The starting design is a helical minibinder of 64 residues, modelled with its second and third helices lying against a bacterial adenylate kinase.

Target sequence: MSDWSSNLFQISVGSSTKLLFLDQADTLSEDWMNWIRSLHIEHVSPAHLLRQEICRRSPLGITAQQAQQRGTDLPGETLVALLRRWFHARKPDAGFALCGFPATLLQARIFDEWLDARDESLNAVLAASTVTDSALVDYYRTYGLLYAQPLTAPLQ

Starting design: MNKEELMANIRELIKHGRPVHKNAMLNMLSFLEQISDPEEVRRAMAAMIPIVRKFLEDLEARRQ

Here is the predicted structure of the unmutated complex.
């Protein structure tokens, strides 16, 4: 295991920093949230975006509320559409800390196409110790983006 | 591939590679510029070289 992938704290960070947190719902520890706030980047998750759509009564929000009432999951295509809308609504090069998406290799490739189209790049993909190996994890490892998530966030 | 060649290849990838991969390359370059311990350099290069080779192959394929 190289020391390079355990040196998250040496990457350059700021308001254009783009991070993925693998296997995180829509919550991060207080320590990590404080760090994200200090960078002035948006904390985003599918759950948060879905709740916004439900509150707005958009077509996606109506579909999502009906699925909740039936106790069924949203289709993957609907999730991708939700994330796509959020992604392209951001100011140019605006940073983010994204939890819960992408969850599959296909979604990761789609997300990379969105980034390419806007001349953007991820700074790091963080895997907590509970994240198991998968095609998704291997994808990010192969492209030099995968870092082990420390228990505590960088001091800032 | 030695450290100087690796760094030169990373700089090529930053300039001519896909935008989505730019920050991964910048991270690697910055890490290599900051370390001096020969064992740390060797370990980092061993991890980085396969990644950089894949990116160079992808770049060459696009230049057809």
């Amino acid at each position: 295991m190289s020391d390079w992938s355990s040196n998250l704290f040496q990457i350059s960070v700021g308001s254009s920093t783009k991070l993925l947190f693998l296997d995180q719902a829509d919550t991060l520890s207080e320590d990590w949230m404080n760090w994200i706030r200090s960078l002035h980047i948006e904390h985003v998750s599918p759950a948060h975006l879905l709740r916004q759509e439900i509150c707005r009564r958009s077509p996606l929000g109506i579909t999502a509320q009906q699925a909740q009432q039936r106790g069924t999951d949203l289709p993957g295509e609907t999730l991708v559409a939700l994330l796509r809308r959020w992604f392209h609504a951001r100011k140019p090069d605006a940073g983010f800390a994204l939890c819960g998406f992408p969850a599959t290799l296909l979604q990761a490739r789609i997300f990379d196409e969105w980034l390419d189209a806007r001349d953007e790049s991820l700074n790091a993909v963080l895997a907590a110790s509970t994240v198991t190996d998968s095609a998704l994890v291997d994808y990010y490892r192969t492209y030099g983006l995968l870092y082990a998530q420390p228990l505590t966030a960088p001091l800032q | 591939m030695n450290k100087e060649e690796l760094m030169a290849n990373i700089r090529e990838l930053i300039k001519h590679g896909r935008p989505v991969h730019k920050n991964a390359m910048l991270n690697m370059l910055s890490f290599l510029e900051q370390i001096s311990d020969p064992e740390e350099v060797r370990r980092a290069m061993a991890a980085m070289i396969p990644i950089v080779r894949k990116f160079l192959e992808d770049l060459e394929a696009r230049r057809q």

At one end of the interface, binder Arg18 forms salt bridges with target Glu113 and Asp116, and the beginning of helix 2 is hydrogen bonded to the target loop around Ser121. Binder Met28, Phe31 and Met48 gather around target Trp4, while binder His21, Ile51, Lys54 and Phe55 surround target Tyr143. All structures and binding effects described here are computed predictions, not experimental findings. Each mutant is made from, and compared with, the best design so far, called the baseline.

Consider first K22H, in helix 2, where the original lysine only grazes target Ser121. The mutation makes no appreciable difference to predicted binding. Histidine has the same marginal contact, which suggests that neither side chain contributes much, and the starting design remains the baseline.

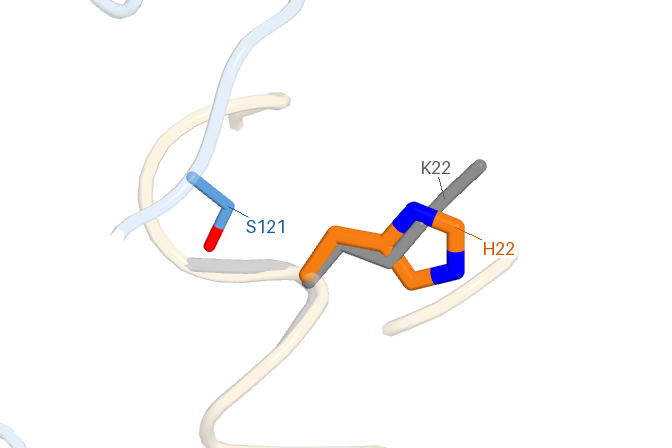
K22H beside target Ser121, with the old side chain in gray, the new one in orange and the target in blue. Dashes in these pictures mark polar contacts in a single prediction; only those that persist from model to model count as bonds in the text.

N23T alters the neighbouring asparagine, which rests against target Ser121 and Asn123 and hydrogen bonds to Ser121 through both backbone and side chain. The predicted effect on binding is strongly negative, and Asn23 is kept. Threonine still bonds to target Ser121 and touches Leu122 and Asn123, but the hydrogen bonds from binder Val20 to target Ser121 and from binder Asn27 to target Asn123 disappear. A side chain branched so near the backbone may disturb how the helix sits on this loop.

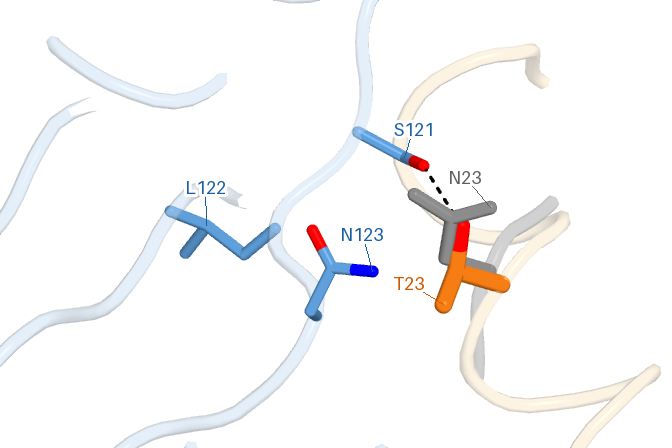
N23T with target Ser121, Leu122 and Asn123.

H21F replaces a helix 2 histidine that lies against target Tyr143. Predicted affinity following this mutation turns out higher, and the mutant becomes the baseline. Phenylalanine keeps that contact and also reaches target Leu145. Backbone hydrogen bonds appear from binder Pro19 to target Ser121 and from binder Val20 to target Glu120 and Leu122, although binder Asn23 and Asn27 lose their side-chain bonds to the loop. The nonpolar ring may suit its tyrosine and leucine neighbours and help settle the start of the helix.

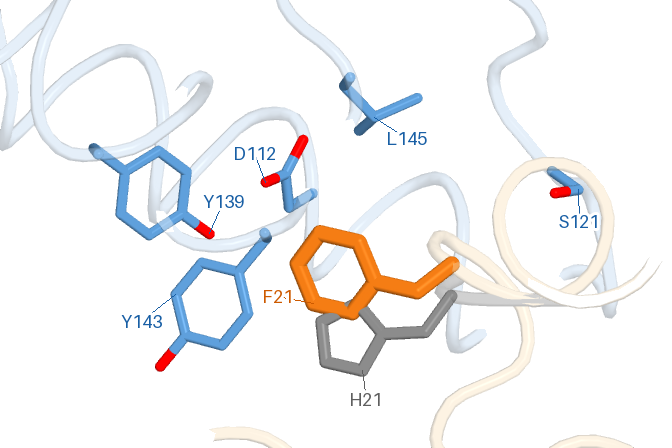
H21F among target Asp112, Ser121, Tyr139, Tyr143 and Leu145.

K22R returns to binder Lys22, whose backbone now bonds to target Ser121. The mutation is expected to make the binder neither tighter nor looser than the baseline, and it is not adopted. Arginine retains the backbone bond and adds a salt bridge to target Asp119, while binder Ile51 gains contact with target Trp4. The new charge pair may barely repay the cost of displacing water and ordering a flexible side chain.

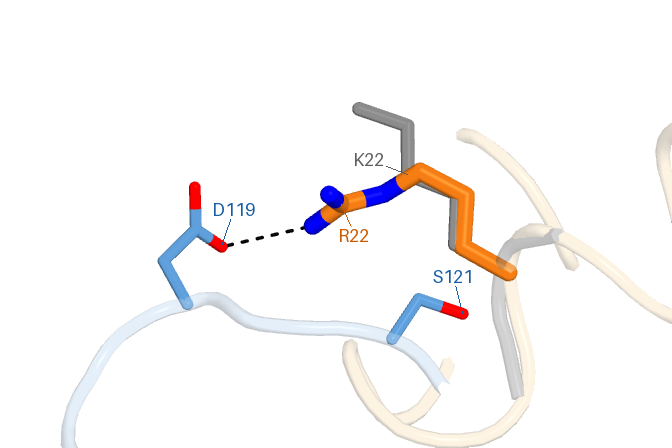
K22R with target Asp119 and Ser121.

F21Y adds a hydroxyl to the binder ring that touches target Tyr143 and Leu145. With this mutation, modelled binding weakens sharply, so Phe21 stays. Tyrosine preserves both contacts and forms hydrogen bonds to target Asp112 and Tyr139, but binder Val20 no longer nestles against target Leu122. Accommodating the longer side chain and partly desolvating its hydroxyl plausibly cost more than the new bonds return.

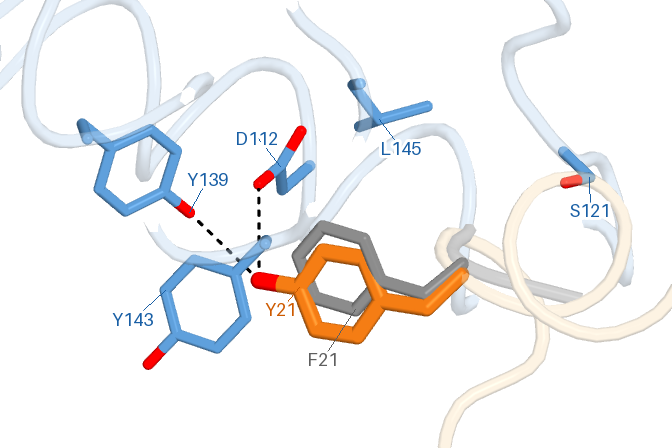
F21Y among target Asp112, Ser121, Tyr139, Tyr143 and Leu145.

Consider next F55H, in helix 3, where phenylalanine leans on target Tyr143. The mutation is predicted to help binding, and it joins H21F in the baseline. Histidine maintains the contact and adds a hydrogen bond to the backbone of Tyr143. Its advantage probably lies in combining a flat ring with a nitrogen placed to meet the target's main chain.

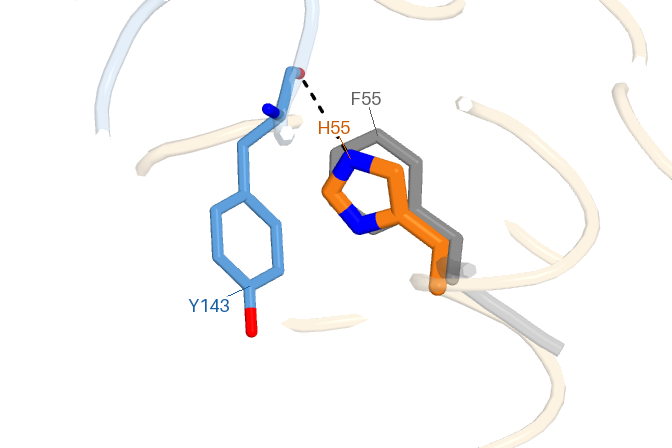
F55H beside target Tyr143.

K54W changes the adjacent lysine, which lies along target Thr142 and Tyr143. The computed effect on binding is negative, and Lys54 is retained. Tryptophan touches both residues and hydrogen bonds to Tyr143, but binder Asp58 loses its own bond and contact with that tyrosine. The bulky indole may disrupt an arrangement that the slender, flexible lysine allows.

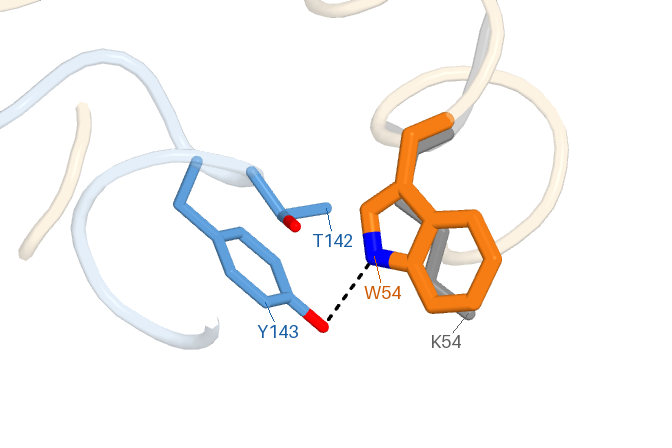
K54W with target Thr142 and Tyr143.

Q34T shortens a helix 2 glutamine that has no persistent contact with the target. Predicted affinity afterwards is essentially unchanged, and the baseline stands. Threonine also fails to engage the target, as expected for a position outside the working interface.

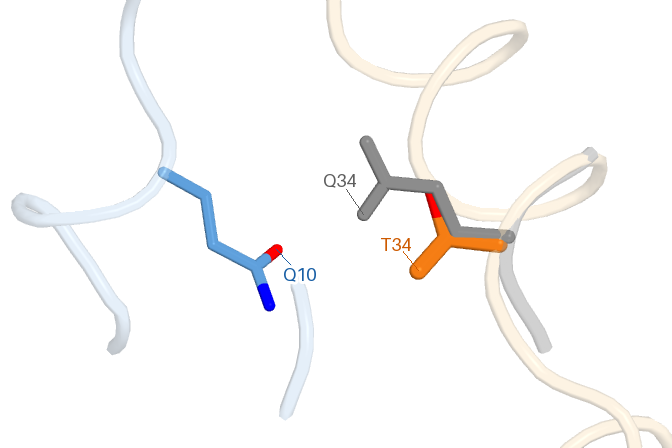
Q34T with target Gln10.

I51H places a polar ring in helix 3, where isoleucine meets target Trp4, Tyr143 and Gly144. The mutant is predicted to bind about as tightly as the baseline, so Ile51 stays. Histidine keeps these contacts and adds hydrogen bonds to the backbone of target Arg141 and Thr142. Those bonds may only offset the cost of burying a more polar side chain.

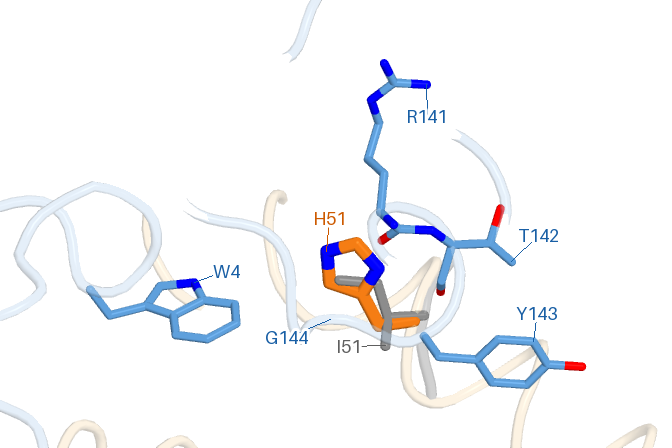
I51H among target Trp4, Arg141, Thr142, Tyr143 and Gly144.

M48V shortens a helix 3 methionine that rests on target Trp4. With this mutation, computed binding holds steady, and the baseline is kept. Valine loses the tryptophan contact and merely brushes target Phe9. The methionine appears dispensable, perhaps because other binder residues still cover Trp4.

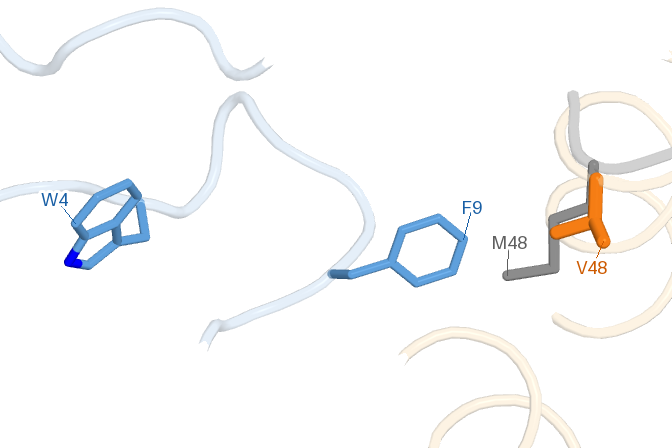
M48V with target Trp4 and Phe9.

D58G removes a helix 3 side chain that touches target Tyr143 and hydrogen bonds to it. The mutation does not noticeably change predicted binding and is not carried forward. Glycine makes no lasting target contact, so the aspartate's bond seems to be worth little. Its loss alone is therefore unlikely to explain the result for K54W.

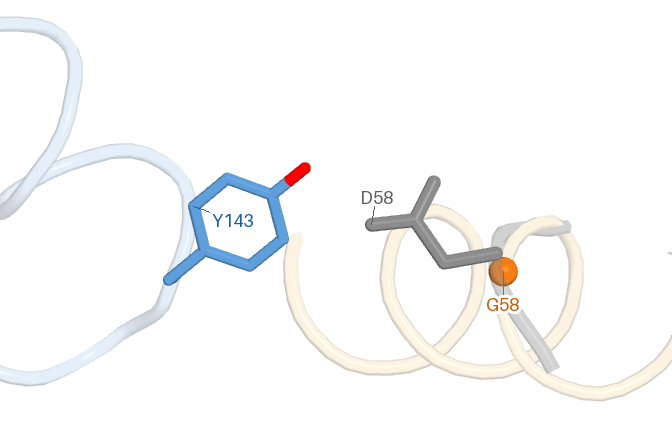
D58G beside target Tyr143.

F21H restores the original histidine, now with binder His55 present, in place of the phenylalanine that contacts target Tyr143 and Leu145. The predicted effect on binding is neutral, and Phe21 remains in the baseline. Histidine touches Tyr143 but not Leu145. The contacts do not explain why this reversal costs so little when H21F was favourable, although the benefit of phenylalanine may depend on the residue at binder position 55.

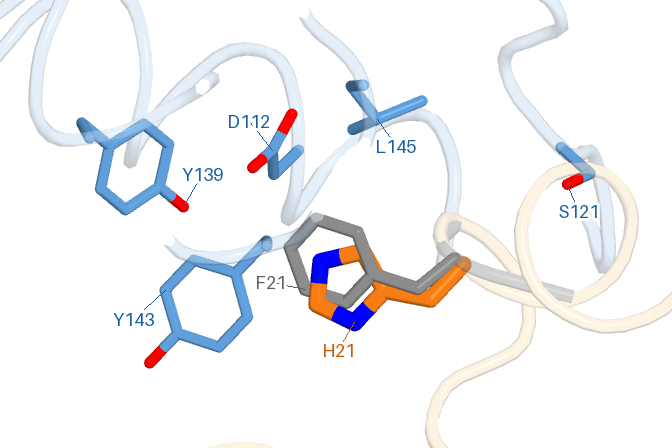
F21H among target Asp112, Ser121, Tyr139, Tyr143 and Leu145.

H55M replaces the binder histidine that sits against target Tyr143 and bonds to its backbone. Modelled affinity following this mutation turns out lower, so His55 stays. Methionine touches the tyrosine without forming the hydrogen bond, and a new contact between binder Ile51 and target Thr142 does not compensate. That both methionine and phenylalanine fall short of histidine supports a role for this bond.

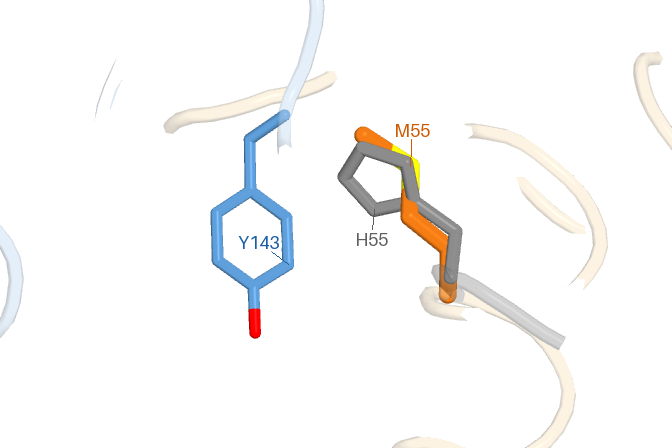
H55M beside target Tyr143.

R43T alters a helix 3 arginine that pairs with target Asp3 in the starting design but only skims target Ser2 in the baseline. The mutation is expected to leave the binder neither tighter nor looser, and it is not adopted. Threonine has no stable target contact, which suggests that the interface does not rely on a positive charge here.

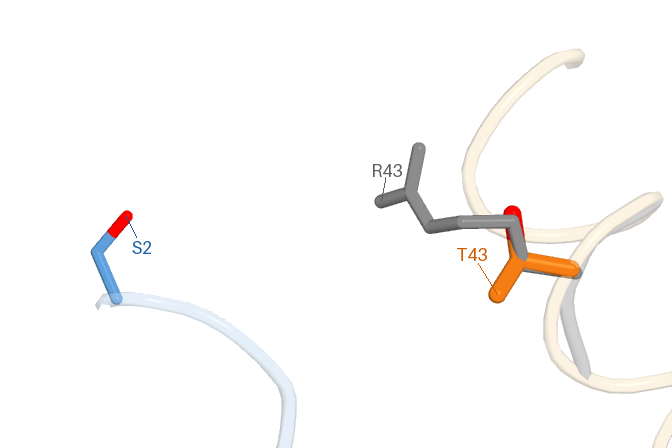
R43T with target Ser2.

A47L enlarges a helix 3 alanine that scarcely reaches target Trp4. With the larger residue, predicted binding stays level, and Ala47 is retained. Leucine makes contact with target Met1 and Trp4. Extra packing against a chain terminus, which is often mobile, may offer little stabilization.

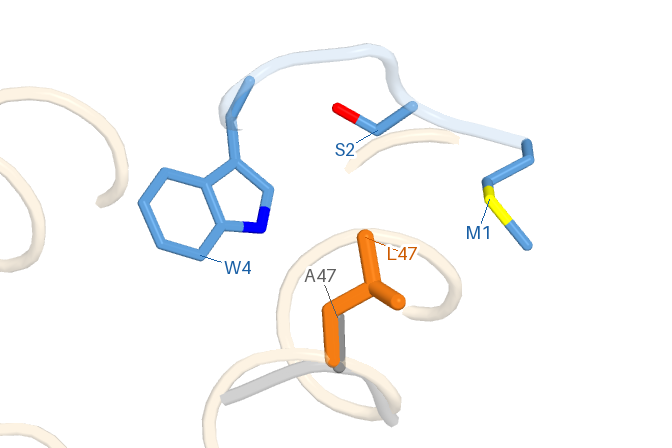
A47L with target Met1, Ser2 and Trp4.

Consider now M48F, which exchanges the binder methionine lying on target Trp4 for an aromatic residue. It leaves computed binding much as it was, and the baseline stands. Phenylalanine also lies on Trp4, and binder Asn27 gains contact with the same ring. Since methionine, valine and phenylalanine fare alike, this position seems indifferent to the size of its nonpolar side chain.

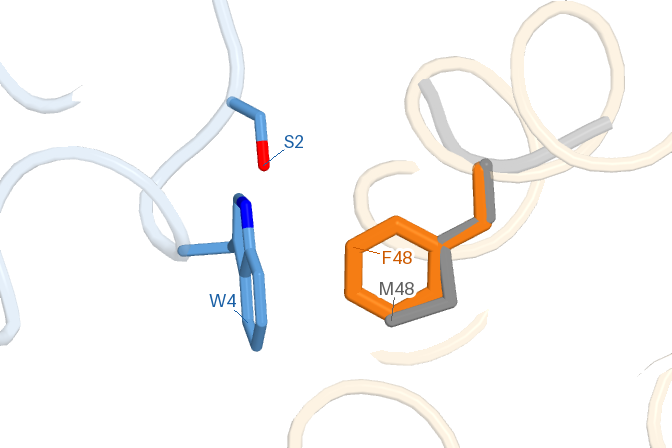
M48F with target Ser2 and Trp4.

R18K lies in the loop before helix 2, where arginine rests against target Asp116 and forms a salt bridge with it. The modelled effect on binding is neutral, and Arg18 is kept. Lysine stays in contact with Asp116 without the salt bridge. Either the pairing contributes little, or a positive charge near this acidic patch is sufficient.

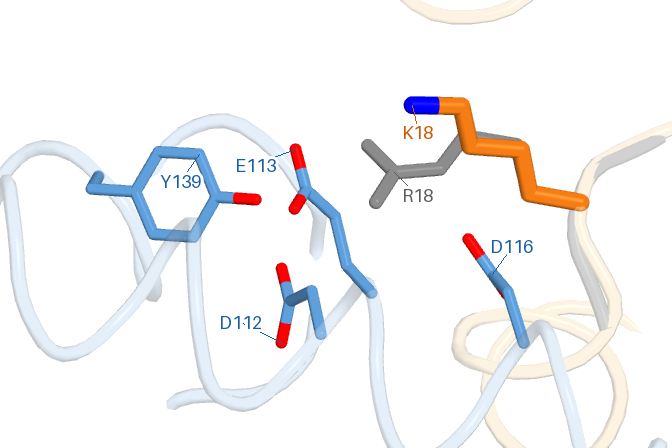
R18K with target Asp112, Glu113, Asp116 and Tyr139.

The best design overall carries H21F and F55H, and its predicted binding is far better than that of the starting design.

Final design: MNKEELMANIRELIKHGRPVFKNAMLNMLSFLEQISDPEEVRRAMAAMIPIVRKHLEDLEARRQ

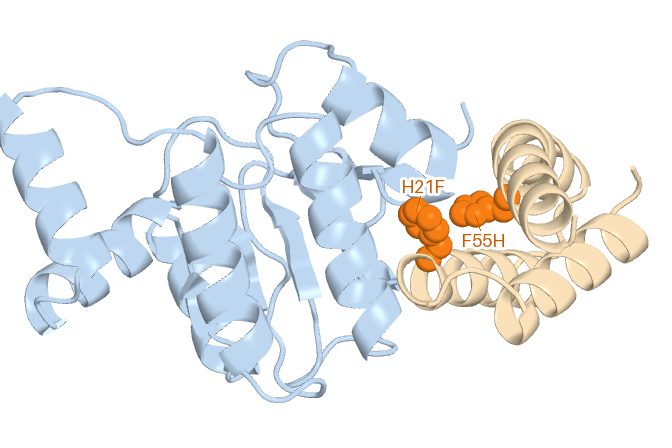
The final complex, with the target in pale blue, the binder in pale orange and the side chains changed by H21F and F55H as orange spheres.

The predictions favour a binder that seats the start of helix 2 closely against the target loop from Asp119 to Asn123. Binder Pro19, Val20, Lys22 and Asn23 hold this loop through backbone hydrogen bonds, and Val20 also fits against target Leu115 and Leu122. Asparagine is strongly preferred to threonine at binder position 23. Position 21 suits a ring against target Tyr143: phenylalanine is the most consistent choice, histidine does about as well once binder His55 is present, and tyrosine is to be avoided.

On helix 3, the predictions favour histidine at position 55, which both touches target Tyr143 and bonds to its backbone, and lysine over bulky tryptophan at position 54. Nonpolar binder residues cover target Trp4, although Met28 and Phe31, like Pro19 and Val20, are untested by mutation. Binder positions 18, 22, 34, 43, 47, 48, 51 and 58 tolerate the substitutions examined. Additional hydrogen bonds or salt bridges do not reliably raise predicted affinity, and they are best avoided where they come at the expense of the existing fit around the target's Ser121 loop and Tyr143.